# Interface edits in a minibinder against Acinetobacter SecB

Target, the preprotein translocase subunit SecB from Acinetobacter: MSVKLLDHKVMRSLVIFNSDLMDFFSKVKTVEDLPLNHEIIQPTDSVDGIYFVHYQFKHEPKLLEDNDEVKELAVIDMFFRFEVIDEEEVEQKLNNCIPSICYPYMRSFLNTLFANSGVEPVYLPLWFYKDS

Starting binder, 82 residues: QTLEEQLQEAYDFAYNLTEFFYDYFPKDMDVDEALQKAKNMAYKSVYATFIKPQEDEGNLKAAQLLREAFEEAFEAYKRSVQ

Computed backbone of the complex, before any changes:
């Protein structure tokens, strides 16, 4: 095993339940339909194979404008700490962990949030490795 | 969401993220060195999350206020550990 998850944290969660958000989730069929982004963060001095991933879910159906109108927003920011063993091809190894490790945590958080919020249940898709 | 609300969110995010990264470093590392390293790591995420979107939209004043919120949050965290 060349990559080990050490811990994670939800740094920010903001979800406004309204009909436009629920309509968005009703149309999700695959993980690729979800507005997920990530960034790999290295410590400045390359400390012992430790890397961080900022993993974000962000649903903004339109850009926010500087006015008082209510906008739909669902934003969750997770940070993951990984240890990469054998520091060859670190970026590729971490990018493989995004769908296999980071997404399941995000999926679980979102599924649980919806399940406890009194709205219609939402069951986000599983991610599967593609056969080669 | 108003600019003032975004500034408060950015402040809280920066404070908590600085703490998250600072806790990574060995406890026998020099405190000022560890804080500066945590600041640099936290800024990358604060920039991508709050500042860059405003710069991309040409909202340069909002971007500057968000950078100031980051600096204030870092200084507040730094005071809390000394």
């Amino acid at each position: 095993m060349s990559v080990k998850l050490l811990d994670h944290k939800v740094m920010r969660s903001l979800v406004i339940f309204n009909s436009d958000l629920m309509d968005f989730f009703s149309k999700v069929k695959t993980v690729e339909d979800l507005p997920l982004n990530h960034e790999i963060i290295q410590p400045t001095d390359s400390v012992d194979g430790i890397y961080f991933v900022h993993y974000q879910f962000k649903h903004e159906p339109k850009l926010l404008e500087d006015n008082d109108e209510v906008k739909e927003l669902a934003v969750i920011d997770m940070f993951f700490r990984f240890e990469v063993i054998d520091e060859e091809e670190v970026e590729q190894k971490l990018n493989n962990c995004i769908p296999s490790i980071c997404y399941p945590y995000m999926r679980s958080f979102l599924n649980t949030l919806f399940a406890n919020s009194g709205v219609e249940p939402v069951y986000l898709p599983l991610w599967f490795y593609k056969d080669s | 969401q108003t600019l003032e609300e975004q500034l408060q969110e950015a402040y809280d995010f920066a404070y908590n993220l600085t703490e998250f990264f600072y806790d990574y470093f060995p406890k026998d590392m020099d405190v000022d060195e560890a804080l500066q390293k945590a600041k640099n790591m936290a800024y990358k995420s604060v920039y991508a999350t709050f500042i860059k979107p405003q710069e991309d939209e040409g909202n340069l004043k909002a971007a500057q206020l968000l950078r100031e919120a980051f600096e204030e949050a870092f200084e507040a965290y730094k005071r809390s550990v000394q």

The site is a face of the target's β-sheet and its adjoining loops. Target residues Met11, Ile41, Phe52 and Phe79 form a hydrophobic patch, with Asp7, Lys9, Arg12 and Arg81 on the surrounding strands and a loop from Gln42 to Val47 alongside. The binder meets this surface mainly through helices 1 and 2. All structures and outcomes here are computed, and none is measured.

Mutant 1. Due to the binder edits Leu17 to Tyr and Tyr24 to Val, the predicted interaction is severely undermined. In the starting design, Leu17 of helix 1 rests on target Met11 and Phe79, while Tyr24 lies against target Pro43, Val47, Ile50 and Phe52 and hydrogen-bonds to the Val47 backbone. The mutant cannot be placed reliably on the target, so crowding at position 17 and lost contact at 24 are only possible causes. The start remains the running best.

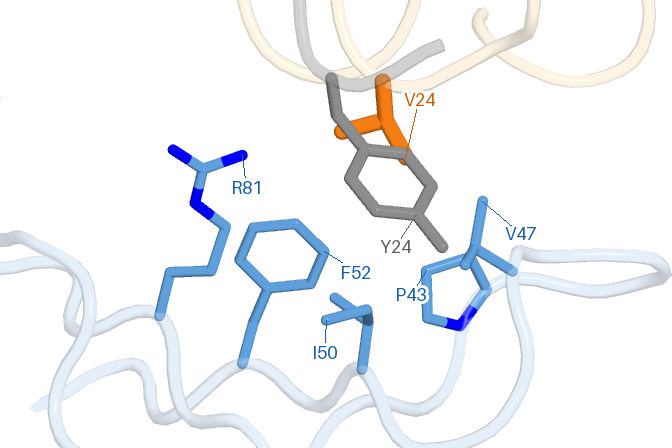
Binder Tyr24 to Val, with the old side chain in gray, the new one in orange, and target Pro43, Val47, Ile50, Phe52 and Arg81 in blue. Here and below, any dashes link polar atoms that lie close in one sampled model; the text counts only contacts that most of the models share.

Mutant 2. Following Phe13 to Val, the modelled complex with the target is less stable. Phe13, on helix 1, spans target Met11, Arg12, Asp77 and Phe79. A short, branched valine probably cannot cover that surface, although no dependable bound structure is available to confirm this. The edit is dropped.

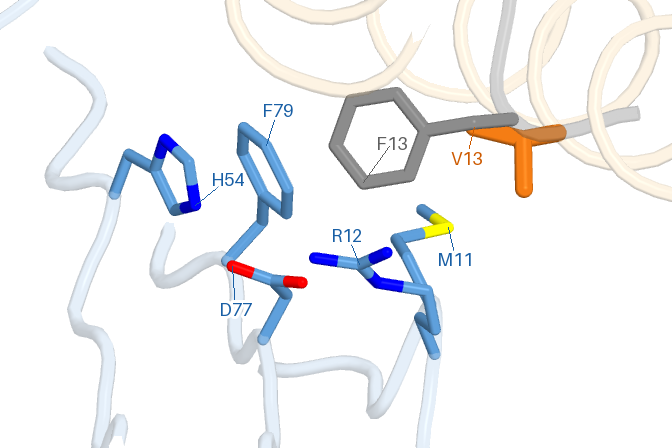
Binder Phe13 to Val, with target Met11, Arg12, His54, Asp77 and Phe79.

Mutant 3. The Asn40 to Glu edit is predicted to leave this binder about as able to bind the target as before. Asn40, on helix 2, has no consistent target partner, and glutamate only grazes target Thr44, as suits a position at the rim. Asn40 stays.

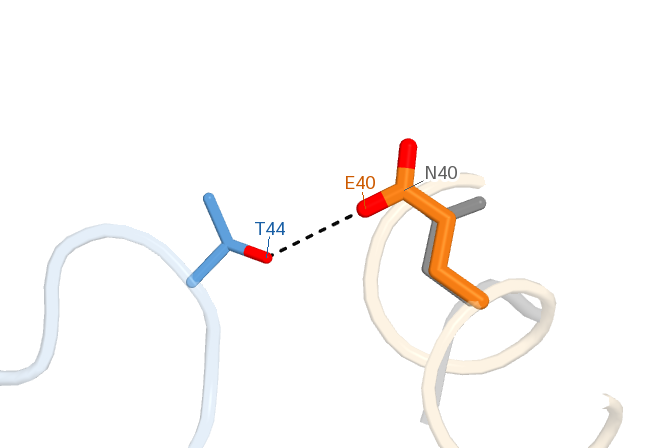
Binder Asn40 to Glu, beside target Thr44.

Mutant 4. The computed effect of Gln1 to Val and Phe13 to Met on binding is negative. The binder's terminal Gln1 only brushes target Leu14, whereas Phe13 sits on the sheet, and the mutant's placement is uncertain. In light of mutant 2, loss of the flat ring is the likelier cause, but the edits are not separated. Neither is kept.

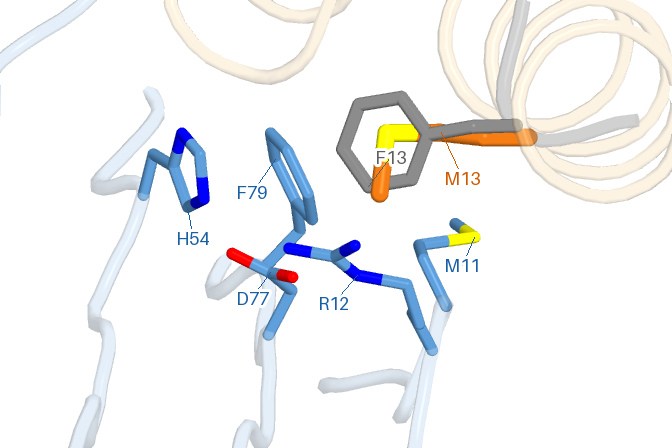
Binder Phe13 to Met, with target Met11, Arg12, His54, Asp77 and Phe79.

Mutant 5. Due to Met41 to Ile and Phe50 to Asn, the interaction is predicted to weaken. On helix 2, Met41 fits against target Pro43 and Phe52, and Phe50 lies on target Arg12. Branched isoleucine may fit less readily than flexible methionine, and asparagine offers less nonpolar surface, but the mutant yields no trustworthy complex in which to check either idea. Both edits are dropped.

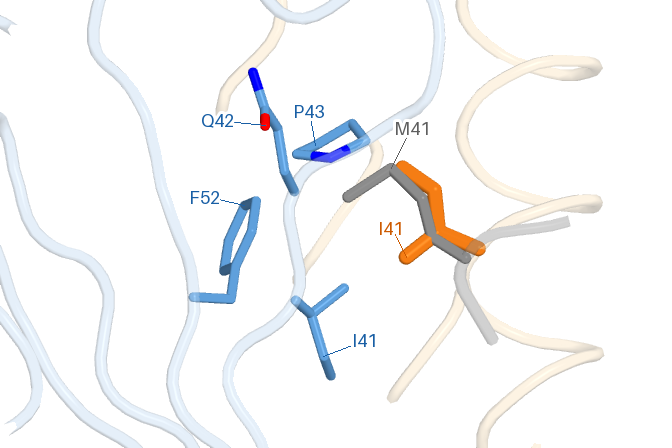
Binder Met41 to Ile, with target Ile41, Gln42, Pro43 and Phe52.

Mutant 6. Following Asn16 to Lys and Lys44 to Phe, the complex is expected to be about equally stable. On helix 1, Lys16 keeps asparagine's contact with target Met11 and adds a hydrogen bond to its backbone. On helix 2, Phe44 settles against target Ile41, where lysine only skimmed target Gln42. The contacts do not explain why these additions bring no gain, and the running best is unchanged.

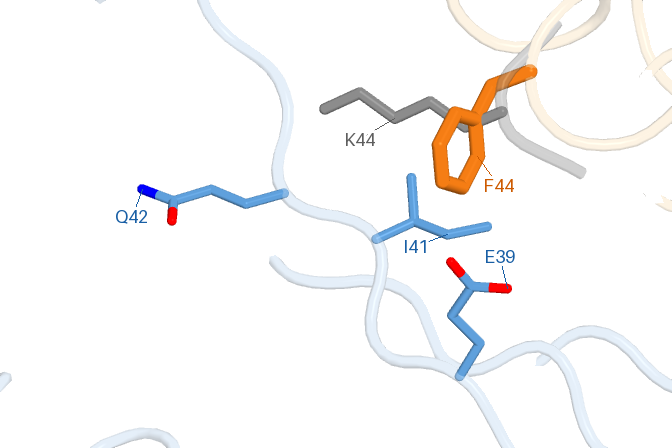
Binder Lys44 to Phe, with target Glu39, Ile41 and Gln42.

Mutant 7. The Tyr24 to Arg variant is predicted to be better able to bind the target. Arginine gives up tyrosine's contacts with target Pro43, Val47 and Ile50, stays against Phe52, and forms a salt bridge with target Asp7. Binder Ser45 also gains a hydrogen bond to target His54. These polar gains plausibly outweigh any repulsion from target Arg81, which the new side chain also touches. This mutant becomes the running best.

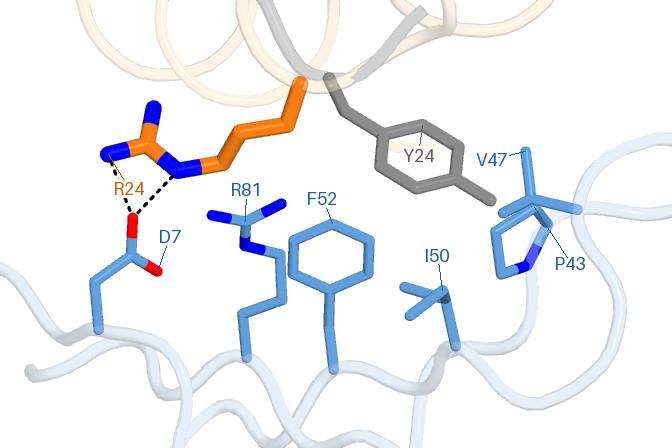
Binder Tyr24 to Arg, with target Asp7, Pro43, Val47, Ile50, Phe52 and Arg81.

Mutant 8. The predicted effect of Arg24 to Tyr and Phe50 to Trp on binding is negative. Tyr24 contacts target Pro43, Ile50 and Phe52 and hydrogen-bonds to target Ser46, but the Asp7 salt bridge disappears, as does the bond from binder Ser45 to target His54. Trp50 lies more fully on target Arg12 than phenylalanine does in the running best. Given mutant 7, the reversal at position 24 probably accounts for the decline, and neither edit is kept.

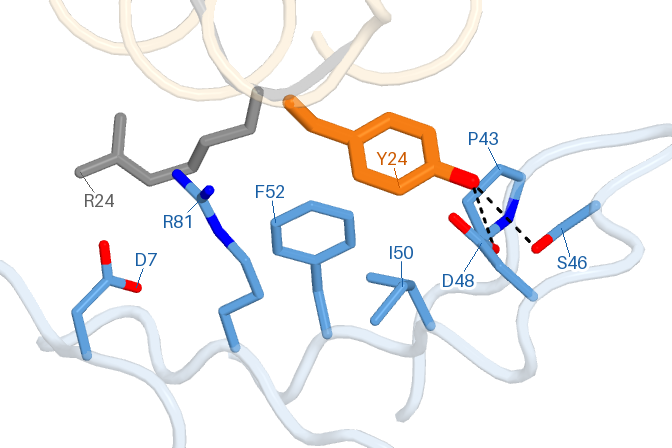
Binder Arg24 to Tyr, with target residues including Asp7, Pro43, Ser46, Ile50 and Phe52.

Mutant 9. Due to Gln1 to Met and Lys37 to Asp, the modelled interaction is reinforced. Lys37, on helix 2, forms a salt bridge with target Asp45. Aspartate instead nestles against target Pro43 and Thr44, hydrogen-bonding to the Thr44 backbone and to the Thr44 and Ser46 side chains. A short carboxylate appears well suited to these loop donors. Met1 only grazes target Leu73, where Gln1 had no lasting contact, though its contribution cannot be excluded. Both edits enter the running best.

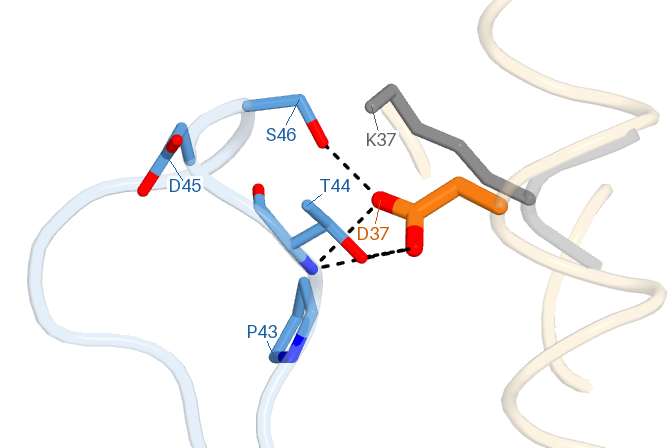
Binder Lys37 to Asp, with target Pro43, Thr44, Asp45 and Ser46.

Mutant 10. Following Phe21 to Val and Arg24 to Val, the computed complex is less stable. Phe21, on helix 1, covers target Ile41, Phe52 and Phe79, whereas valine reaches only Phe52. Val24 touches target Val47, Ile50, Phe52 and Arg81 but cannot pair with Asp7. Binder Phe25 and Met41 also lose target Pro43. Gains elsewhere, including a salt bridge from binder Asp23 to target Arg81, apparently do not compensate, and the edits are dropped.

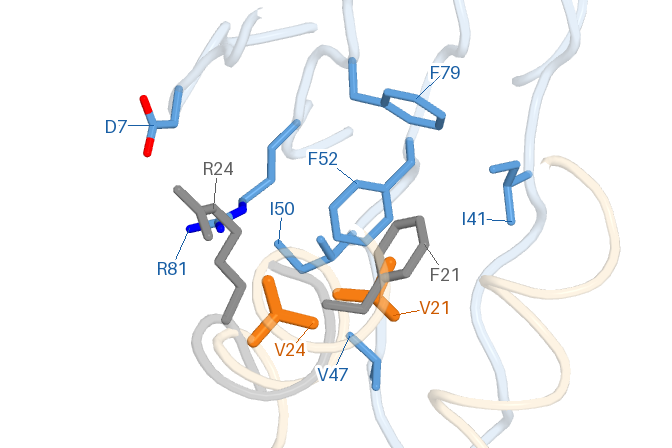
Binder Phe21 to Val and Arg24 to Val, with target Asp7, Ile41, Val47, Ile50, Phe52, Phe79 and Arg81.

Mutant 11. The Phe13 to Leu edit is expected to leave this binder far less able to bind the target. Leucine retains target Met11 but loses Arg12, Asp77 and Phe79. Together with the valine and methionine results, this suggests that hydrophobicity alone is insufficient and that the position needs the ring's breadth. Phe13 stays.

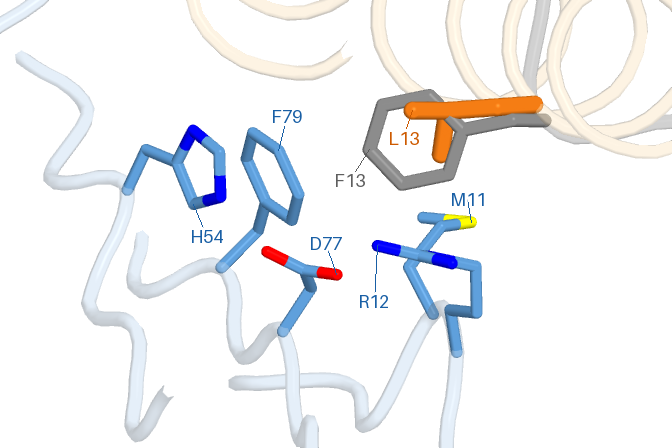
Binder Phe13 to Leu, with target Met11, Arg12, His54, Asp77 and Phe79.

Mutant 12. The modelled effect of Arg24 to Lys and Asp37 to Leu on binding is negative. Lys24 preserves arginine's partners, including the salt bridge with target Asp7. Leu37 still touches target Pro43 and Thr44, but its side chain cannot hydrogen-bond to the loop, which is a plausible though unisolated cause. Elsewhere, binder Phe25 loses target Pro43, while binder Phe13 and Thr49 gain target His54 and Gln56, respectively. The running best stands.

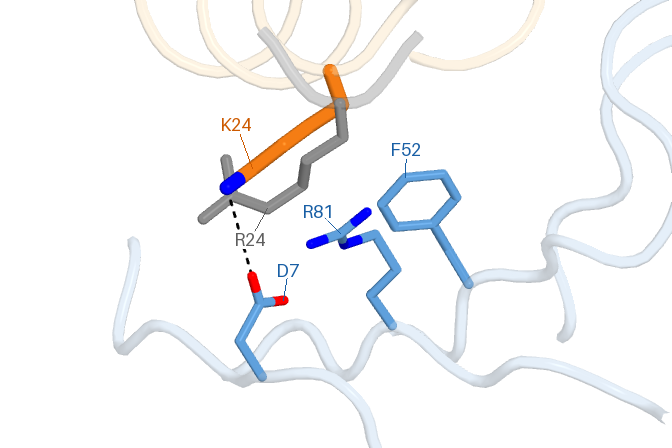
Binder Arg24 to Lys, with target Asp7, Phe52 and Arg81.

Mutant 13. With Phe20 to Trp and Pro26 to Ala, the predicted interaction is essentially undisturbed. On helix 1, Trp20 keeps phenylalanine's contacts with target Lys9, Met11, Phe52 and Phe79 and adds His8. In the following binder loop, Ala26 loses proline's contact with target Val47. Binder Asp37 also sits less snugly on target Thr44 and nears the like-charged Asp45. The larger ring seems to be accommodated, although gains and losses may cancel. Neither edit is adopted.

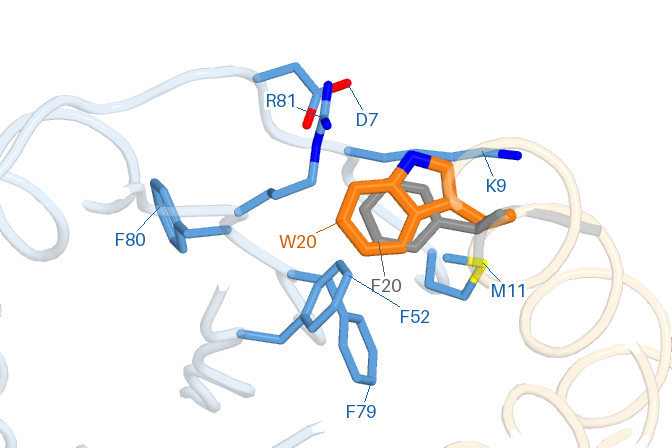
Binder Phe20 to Trp, with target residues including Lys9, Met11, Phe52 and Phe79.

Mutant 14. Following Phe20 to Leu and Ala48 to Val, the complex is predicted to be less stable. Leu20 holds target Met11 and Phe79 but loses Lys9 and Phe52, and binder Phe13 slips off target Met11. On helix 2, Val48 makes fuller contact with target Glu39 than alanine does. Reduced coverage of the sheet may be responsible, though a cost from valine is also possible. Both edits are dropped.

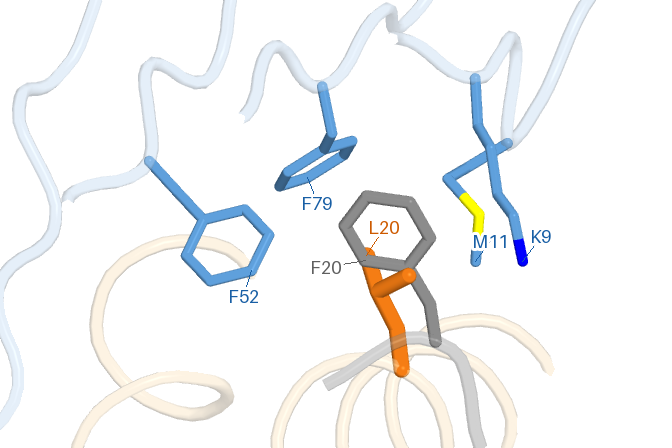
Binder Phe20 to Leu, with target Lys9, Met11, Phe52 and Phe79.

Mutant 15. The Phe20 to Ile variant is computed to be much less able to bind the target. Isoleucine keeps target Lys9 and Met11 but reaches neither Phe52 nor Phe79, and a new contact from binder Phe13 to target His54 does not make up the difference. This single edit suggests that position 20 needs to engage the target's aromatic rings. It is not kept.

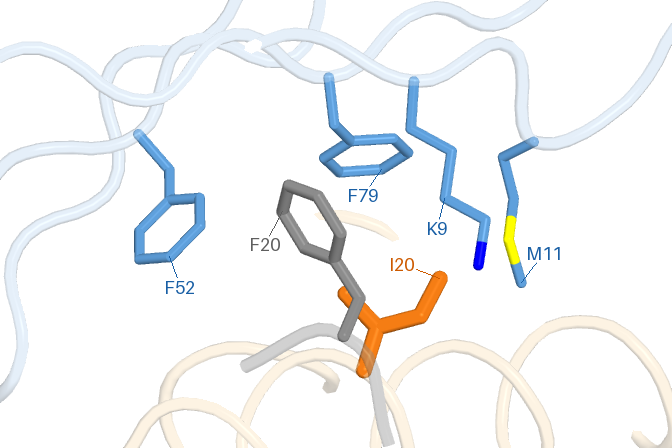
Binder Phe20 to Ile, with target Lys9, Met11, Phe52 and Phe79.

Mutant 16. The predicted effect of Phe20 to Tyr and Phe25 to Leu on binding is positive. Tyr20 preserves the ring's contacts with target Lys9, Met11, Phe52 and Phe79. In the binder loop, Leu25 only skims target Pro43 and Val47, on which Phe25 rested, while binder Met29 gains target Val47 and binder Phe13 gains target His54. A subtle resettling may help, but the contacts do not reveal which edit is responsible. Both are carried forward.

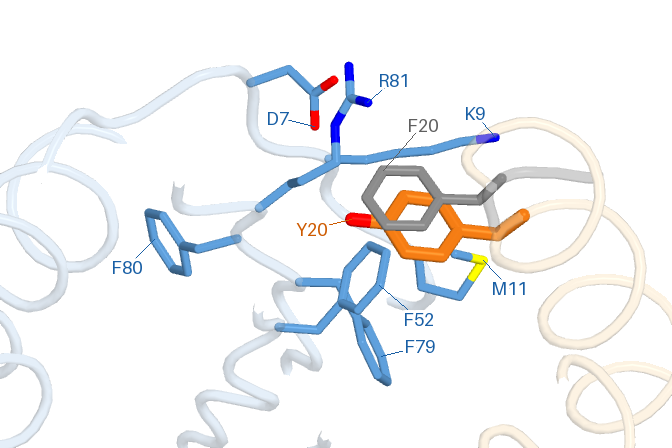
Binder Phe20 to Tyr, with target residues including Lys9, Met11, Phe52 and Phe79.

The best design overall is mutant 16, which carries Gln1 to Met, Phe20 to Tyr, Tyr24 to Arg, Phe25 to Leu and Lys37 to Asp. Its interface is modelled with confidence, and it is predicted to bind far better than the start.

Final binder: MTLEEQLQEAYDFAYNLTEYFYDRLPKDMDVDEALQDAKNMAYKSVYATFIKPQEDEGNLKAAQLLREAFEEAFEAYKRSVQ

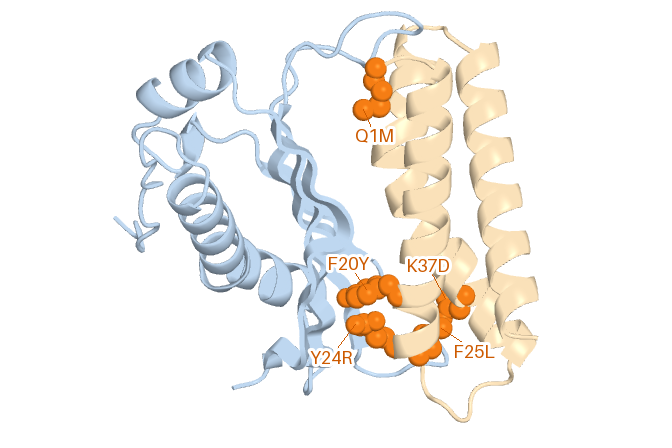
The final complex, with the target in pale blue, the binder in pale orange, and side chains that differ from the start as orange spheres.

For this target, the predictions favor a broad hydrophobic face on binder helix 1, laid over target Met11, Phe52 and Phe79. The clearest preferences are phenylalanine at binder position 13 and an aromatic ring at 20. Binder Leu17, Phe21 and, on helix 2, Met41 complete this core, although each is tested only in a paired edit.

At the edges, the predictions favor arginine at binder position 24 to pair with target Asp7 and, less certainly, aspartate at 37 to accept hydrogen bonds around target Thr44. The final model also pairs binder Glu9 with target Arg12 and binder Ser45 with target His54. Extra contacts at binder positions 16, 40 and 44 bring no evident benefit. The changes to avoid, on these predictions, are aliphatic replacements for the core rings and side chains at 24 or 37 that give up their polar partners.